Side-chain replacements in a minibinder against a Streptomyces DUF6602 protein

The target was a DUF6602 domain-containing protein from Streptomyces: MAVHEVESYVRQATRKIQAEYERISARAREDPGTAGDEGELNWAEVLRQWLPSSVHVVTKGRILCADGTTSHQVDVVILSENYPAGLLENKMYLASEVLAIFECKLTLKKKHVIDTVERAAKLKRLLYKQNGRDIVYGLLSHSHSWQSKETATERISTLLKEADANHVEHPNEALDLTCVADLATWVSICMSPFGEGEDEFTSGYYRSHSKESRVVDYFDSDSPPTGRMISTLYQQLAAGDKRFMGMSLYFARVGMRGSLICDNAREWHRDEVFRVRNNVRTVM

The starting design was a 68-residue minibinder: MKGEYFFKRFVIIDEGKVYFPNGRYELTEEEQEELEKIFEELKEKHPDNPAEVLEDFQTPLYELLLKK

The predicted pose of the binder on its target:
């Protein structure tokens, strides 16, 4: 008995994703549209299996903002339990009750990273201007297009940094997570400094490793990429929503979080981080 | 707690308030003192890794908020 049951569940989910990738990829060149649709359905099912049954997981849609503007089409949308039942199939989703959205890829490429960072920044900026709520924005891929794991990790980290520098004007506009199921999960984190010189904030895309994790075992802290993705999603939904806090705590305690490494940090001055909205100082 | 924290999912701002993107909570003086003590302990545990301090701090913070 070497493995906690939750770790076993995460490993099984990871193997299923890899098996589906191999099946779908075998025919992808013959019909790329069907392969893409199957890939996004696979991610939707993973999310459905790990999220509370009270939330709704739908595929394909646009986010309808309060001023009537719409987002680009996104591949998976997570809707609040409060979402009007009669609107679930409309493919146009009311922003105030959208919890998270995901772009899904079979094989991650350079353009996908750049475009998704830009799209996340634009949507989050629009929501801020309308006093809207934050929406978790993620990028999910089964695999990647680079020659090795080392090359892929280095390139994705660099692309996130470069695209962030080009498109992100505030730390809250960052792409929240990027998961490559056979490689790593990157999480956007922004934090204040410790100690002297507390006028600087640091943001970055912190990555984990593809590794099996064990309950409260500090000798080996790496979690599989899918495990970090699920744990991070719960952490992000738990921000301001007690319904997700308990499970987020449980995932952290059993070691599903894994370790974090960052080599793509960006610095922000305090004046860039704190801004005024509705005559109130805020970071959102 | 003195100072301002920015963690993508929550911000702690001085004067006994915890800010989240979608809401905020008020802390009693006793709750604030308890969280400050825990935060300082975590800084000692992770002296060179502020991201781990903030991620680990979520646990006692959420435990406290679940009681409110």
């Amino acid at each position: 008995m070497a493995v906690h049951e939750v770790e076993s569940y995460v490993r099984q989910a990871t193997r299923k994703i890899q098996a589906e990738y191999e099946r779908i990829s075998a025919r992808a060149r013959e019909d790329p549209g069907t392969a893409g649709d199957e890939g996004e359905l696979n991610w939707a099912e993973v999310l459905r299996q790990w999220l509370p049954s009270s939330v709704h997981v739908v595929t394909k849609g646009r986010i309808l903002c309060a001023d009537g503007t719409t987002s680009h089409q996104v591949d998976v949308v997570i809707l609040s339990e409060n979402y009007p039942a009669g609107l679930l199939e409309n493919k146009m989703y009311l922003a105030s009750e959208v919890l998270a959205i995901f772009e899904c890829k079979l094989t991650l490429k350079k353009k996908h990273v750049i475009d998704t960072v830009e799209r996340a920044a634009k949507l989050k900026r629009l929501l801020y201007k309308q006093n809207g709520r934050d929406i978790v924005y993620g990028l999910l891929s089964h695999s990647h297009s680079w020659q090795s794991k080392e090359t892929a990790t280095e390139r994705i980290s660099t692309l996130l940094k470069e695209a962030d520098a080009n498109h992100v004007e505030h730390p809250n506009e960052a792409l929240d997570l990027t998961c490559v199921a056979d490689l790593a999960t990157w999480v956007s984190i922004c934090m204040s400094p410790f100690g002297e010189g507390e006028d600087e904030f640091t943001s970055g895309y912190y990555r984990s490793h593809s590794k099996e994790s064990r309950v409260v075992d500090y000798f080996d802290s790496d979690s599989p990429p899918t495990g970090r993705m699920i744990s991070t999603l719960y952490q992000q939904l738990a921000a301001g929503d007690k319904r997700f806090m308990g499970m987020s705590l449980y995932f952290a305690r059993v070691g599903m979080r894994g370790s974090l490494i960052c080599d793509n940090a960006r610095e922000w001055h305090r004046d860039e981080v704190f801004r005024v909205r509705n005559n109130v100082r805020t970071v959102m | 707690m003195k100072g301002e924290y920015f963690f993508k999912r929550f911000v702690i701002i001085d004067e006994g308030k915890v800010y989240f993107p979608n809401g905020r909570y008020e802390l009693t003086e006793e709750e604030q003192e308890e969280l400050e003590k825990i935060f300082e302990e975590l800084k000692e545990k992770h002296p060179d890794n502020p991201a781990e301090v903030l991620e680990d701090f979520q646990t006692p913070l959420y435990e406290l908020l679940l009681k409110k």

The site spanned target helices, strands and loops; residues numbered above 68 here are the target's, and the rest are the binder's. The binder's second helix lay against target M191, A238, M245 and L249 and formed salt bridges with R228, R253 and R257. Its N-terminal loop ran past target C190 and S192, and its second strand met A239 and G240. All structures and outcomes were computed by comparing predicted interfaces, and none was measured.

The mutant F20V/L66F came out behind the starting design in the prediction. F20, in the second strand, had covered target A239 and G240, while L66, late in the second helix, had rested on M245. The mutant could not be placed reliably on the target, so its contacts offered no explanation.

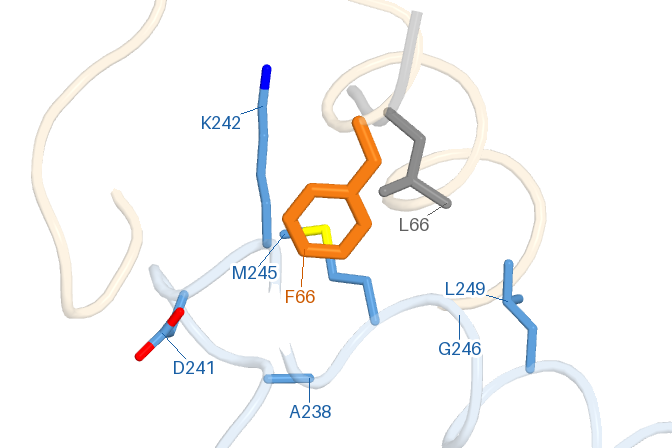
L66F, with the mutant laid onto the earlier pose, is shown with the old side chain gray, the new one orange and target residues including K242, M245 and L249 blue. Only one of the repeated predictions is pictured each time, with dashes for its possible hydrogen bonds; the description keeps to bonds found in a majority of the models.

Q58M/L65K, both in the second helix, gave a predicted loss. Methionine gave up the hydrogen bond from Q58 to target Q235. K65 stayed against M245 but lacked the backbone hydrogen bond that L65 had made to K242. The binder also shifted, and neither replacement could be singled out.

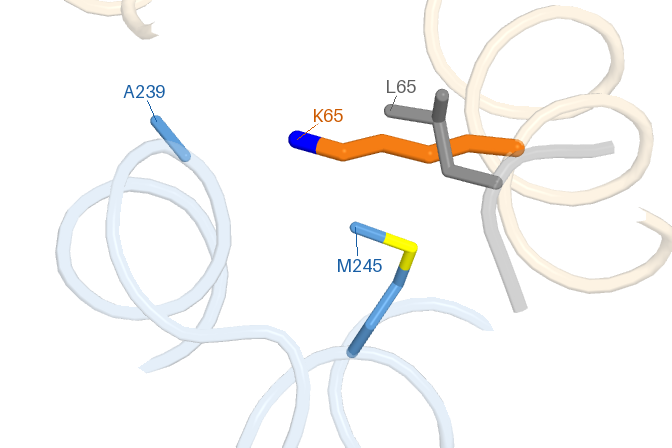
L65K is shown beside target A239 and M245.

With F7A/I12W, predicted affinity increased, and this mutant became the best design so far. Loop position 7 only grazed the target before and after, and position 12, in the first strand, had no stable contact as either residue. New packing appeared nearby, between binder K8 and target V187 and between binder F10 and target H170 and P171. The benefit may therefore have come indirectly, through a resettled loop.

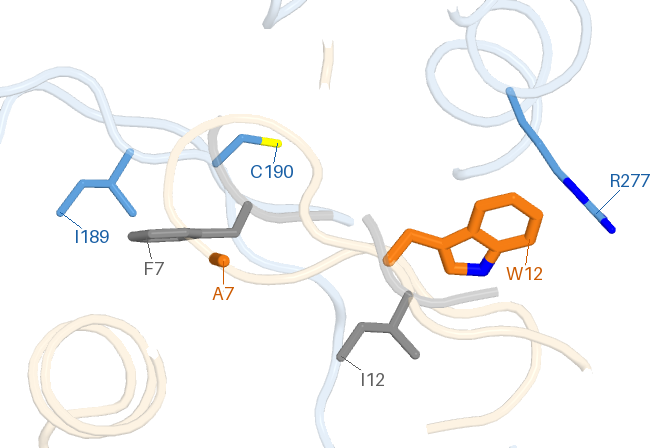
F7A and I12W are shown with target I189, C190 and R277.

Adding R9K/K68Y made the design less likely to bind, by the model. Lysine at loop position 9 kept the arginine's salt bridges to target D134 and D176, and the terminal Y68 gained a backbone hydrogen bond to K242. These contacts did not explain the loss, although the binder moved and its K8 came away from target V187 and Q236.

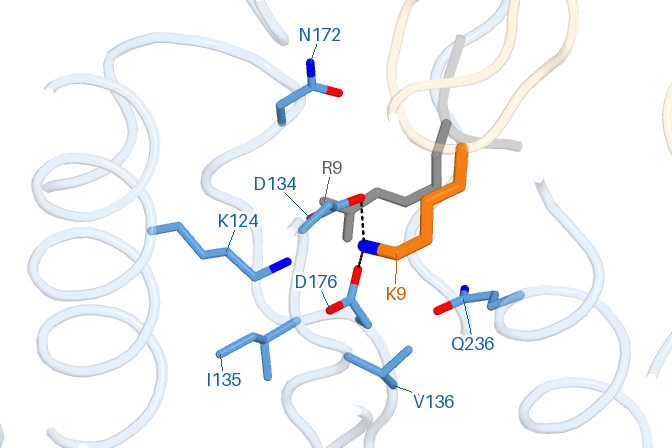
R9K is shown among target K124, D134, D176 and Q236.

K8F/Q58L/Y62F produced a predicted gain, and all three replacements were carried forward. In the loop, K8 had hydrogen-bonded to target Q235 but sat near the like-charged R228; F8 removed that charge and only brushed C190. In the second helix, L58 packed against Q235, which the glutamine had scarcely reached in the preceding design. F62 lost the tyrosine's hydrogen bond to the Q235 backbone but kept A238, M245 and L249 and added S248. Less repulsion and better nonpolar packing were both plausible causes, but the pose shifted and the contributions could not be separated.

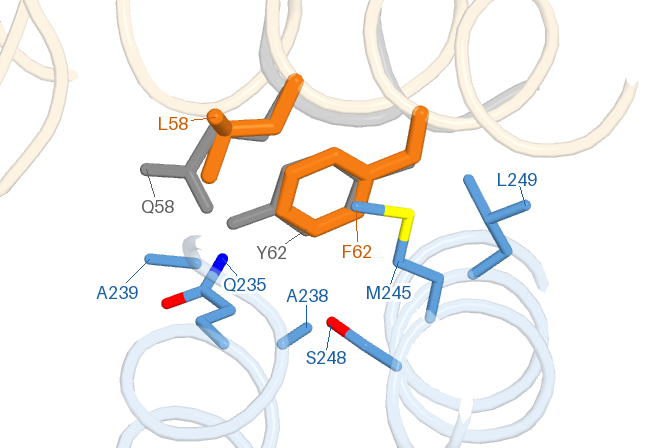
Y62F and Q58L are shown against target Q235, A238, M245 and L249.

Predicted affinity decreased with F6Y/F62M/L65E. Loop position 6 made only glancing contact either way. M62 retained target M245 and L249 but lost A238 and S248, suggesting that a flexible chain filled this patch less well than a ring. E65 lay against K242 and M245 without the former backbone hydrogen bond to K242.

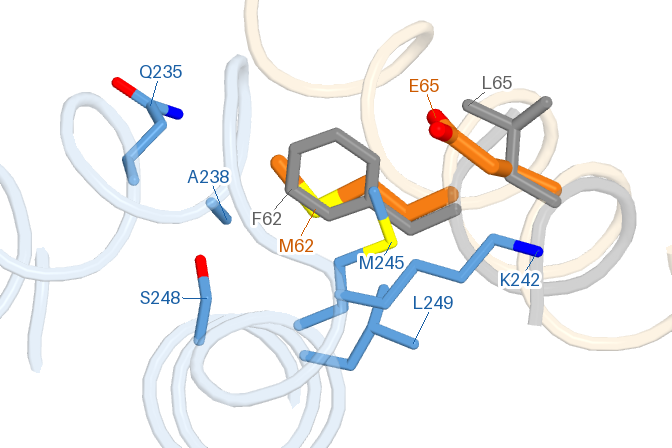
F62M and L65E are shown with target A238, K242, M245 and L249.

E52A/E55D/F62Y, all in the second helix, came out far behind in the prediction. A52 lost the salt bridge to target R257, and the shorter D55 kept R257 but no longer reached R228. Y62 regained its hydrogen bond to the Q235 backbone, while the binder shifted and its E4 lost salt bridges to target R270 and R281. Weaker pairing with the target's arginines was a likely cause, though no replacement was tested alone.

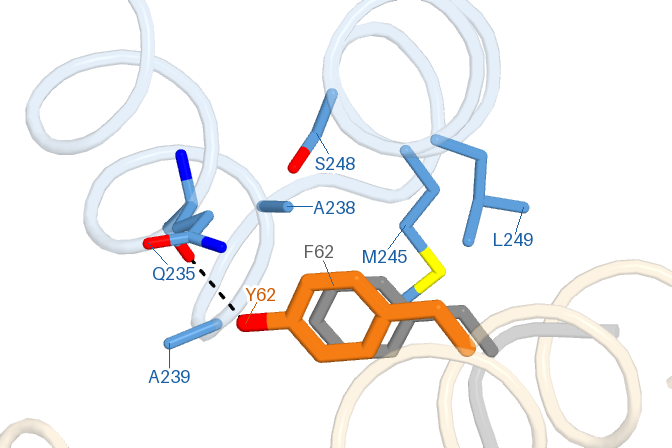
F62Y is shown with target Q235, A238, M245 and L249.

For F20Y/T59F/L66V, the predicted loss was large. Y20 kept target A239 but exchanged G240 for A238 and M245. In the second helix, F59 kept the threonine's contact with L249 and added R253, and V66 still met M245. Binder E4 lost its contacts with target F274 and R281, but the packing at the replaced positions did not account for so large a decline.

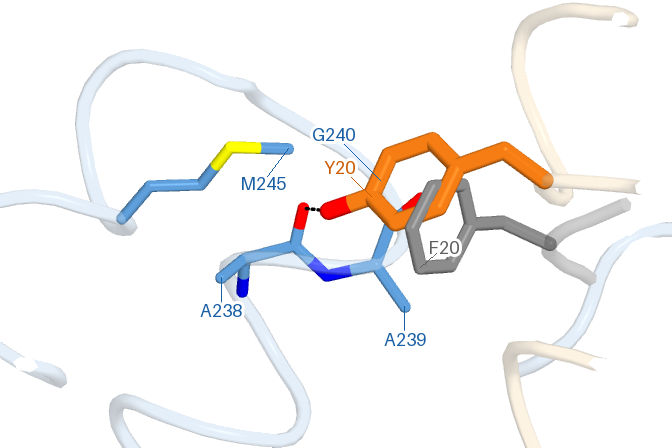
F20Y is shown near target A238, A239, G240 and M245.

The mutant F39Y/L58F/K68I was much less likely to bind, by the model. F39, in the first helix, had packed against target F194, whereas Y39 made no lasting contact. The bulkier F58 only skimmed Q235, where leucine had packed, and position 68 stayed at the fringe of K242. The added hydroxyl or the larger side chain at 58 may have disturbed the fit, since the binder also changed position.

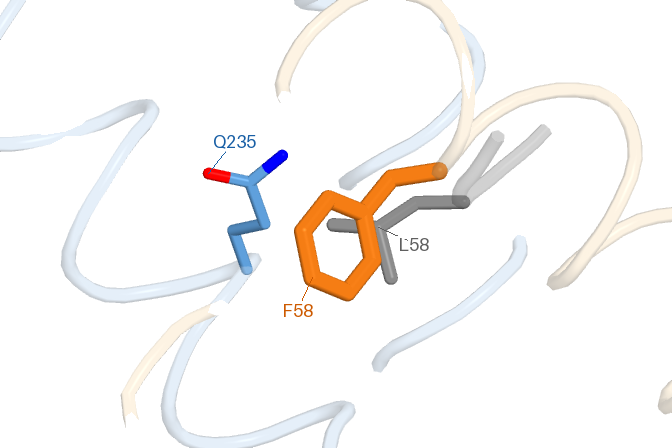
L58F is shown next to target Q235.

F20Y alone gave a predicted loss. The tyrosine stayed on target A239 but left G240, and in the shifted pose binder W12 lost the packing it had by then acquired on T282 and V283. This small alanine and glycine surface appeared to suit a ring without a polar hydroxyl.

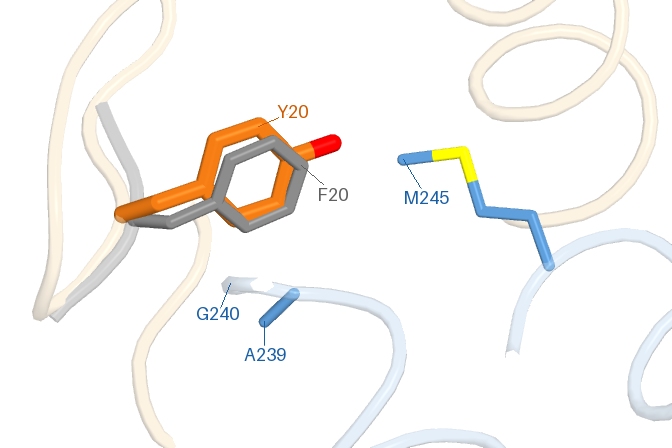
F20Y is shown with target A239, G240 and M245.

T59D came out ahead in the prediction and became the best design so far. The aspartate preserved the threonine's contact with target L249 and added a salt bridge to R257, joining binder E55 and D56 around that arginine. As the only replacement, it could be credited with the gain, probably because it put a negative charge where the nonpolar patch bordered a basic one.

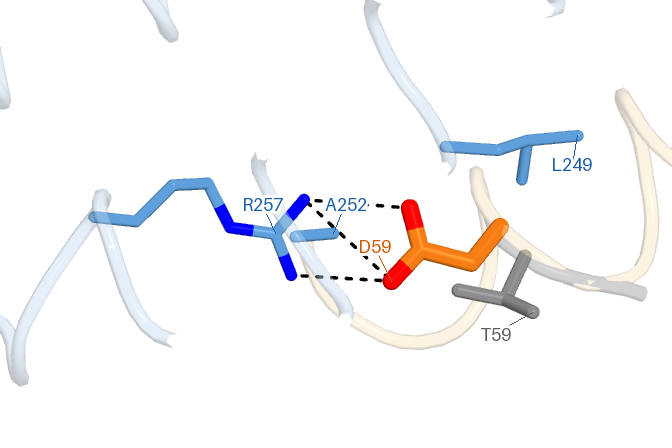
T59D is shown with target L249, A252 and R257.

F6I/F8K, in the N-terminal loop, decreased predicted affinity. In the best design so far, F6 lay on target C190 and V283, and F8 on V187, I189 and Q235. I6 hardly reached C190. K8 met I189 and Q236 and formed a hydrogen bond between its backbone and that of C190, which apparently did not make up for the lost aromatic packing.

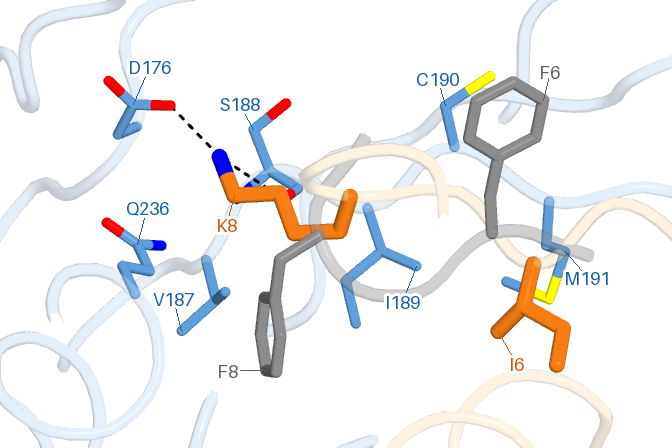
F8K and F6I are shown along target V187, I189, C190 and Q236.

The single replacement F62W led to a predicted loss. Tryptophan kept target A238 and M245 but traded L249 for A239. The larger ring seemed to sit differently on the helical patch, exchanging a substantial hydrophobic partner for a small one.

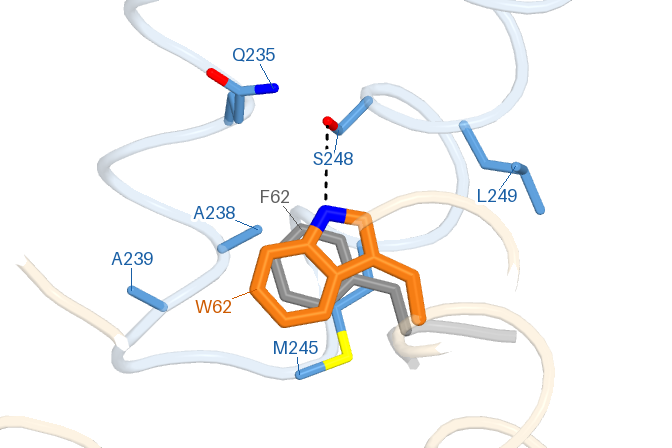
F62W is shown against target A238, A239, M245 and L249.

F8K/Q32L/P47G fell behind in the prediction. Position 32, in the first helix, and position 47, in the following loop, had no consistent target contact before or after. K8 kept I189 but lost V187 and Q235, and binder F10 again left target Q236 and A239. This recurrence pointed to the lysine, although glycine at 47 might also have loosened the binder.

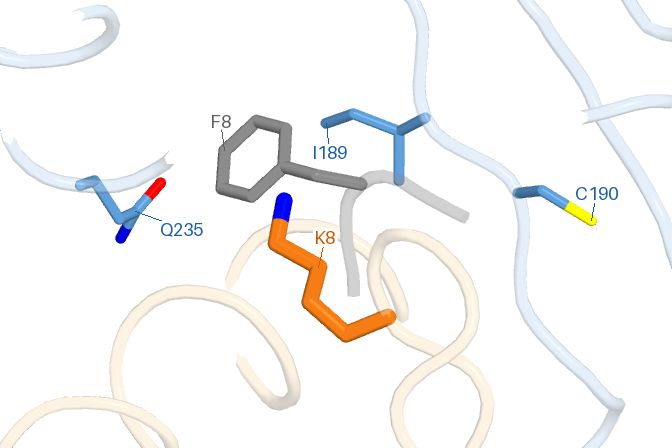
F8K is shown with target I189, C190 and Q235, with the old binder laid onto the new pose.

The best design overall carried F7A/K8F/I12W/Q58L/T59D/Y62F. It came out far ahead of the starting design in the prediction, and its interface was modelled with confidence.

Its sequence was: MKGEYFAFRFVWIDEGKVYFPNGRYELTEEEQEELEKIFEELKEKHPDNPAEVLEDFLDPLFELLLKK

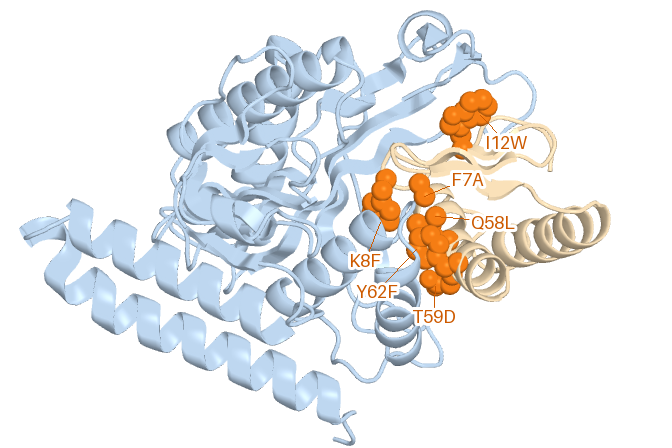
The final complex is shown with the target pale blue, the binder pale orange and the side chains that differ from the start as orange spheres.

Against this target, the predictions favored a second helix that combined acidic and nonpolar side chains. Binder E55, D56, D59 and E63 paired with the target's R228, R253 and R257, and aspartate at 59 was the one gain traced to a single replacement. Phenylalanine was preferred at 62, on target A238, M245 and L249, and at 20, on A239 and G240. Evidence from combined replacements also supported F6 and F8 along the target strand from V187 to C190, F39 against F194, and leucines at 58 and 65. A7 and W12 were favored as a pair, with W12 finally resting on target R281, T282 and V283.

The predictions disfavored tyrosine at 20 and tryptophan at 62, each tested alone. Less directly, they argued against lysine at 8, a charged residue at 65, and removing or shortening the acids at 52 and 55. Extra bulk or an added hydrogen bond was no assurance of a predicted gain; the favored design placed well-fitting nonpolar side chains on the nonpolar patches and acids within reach of the arginines.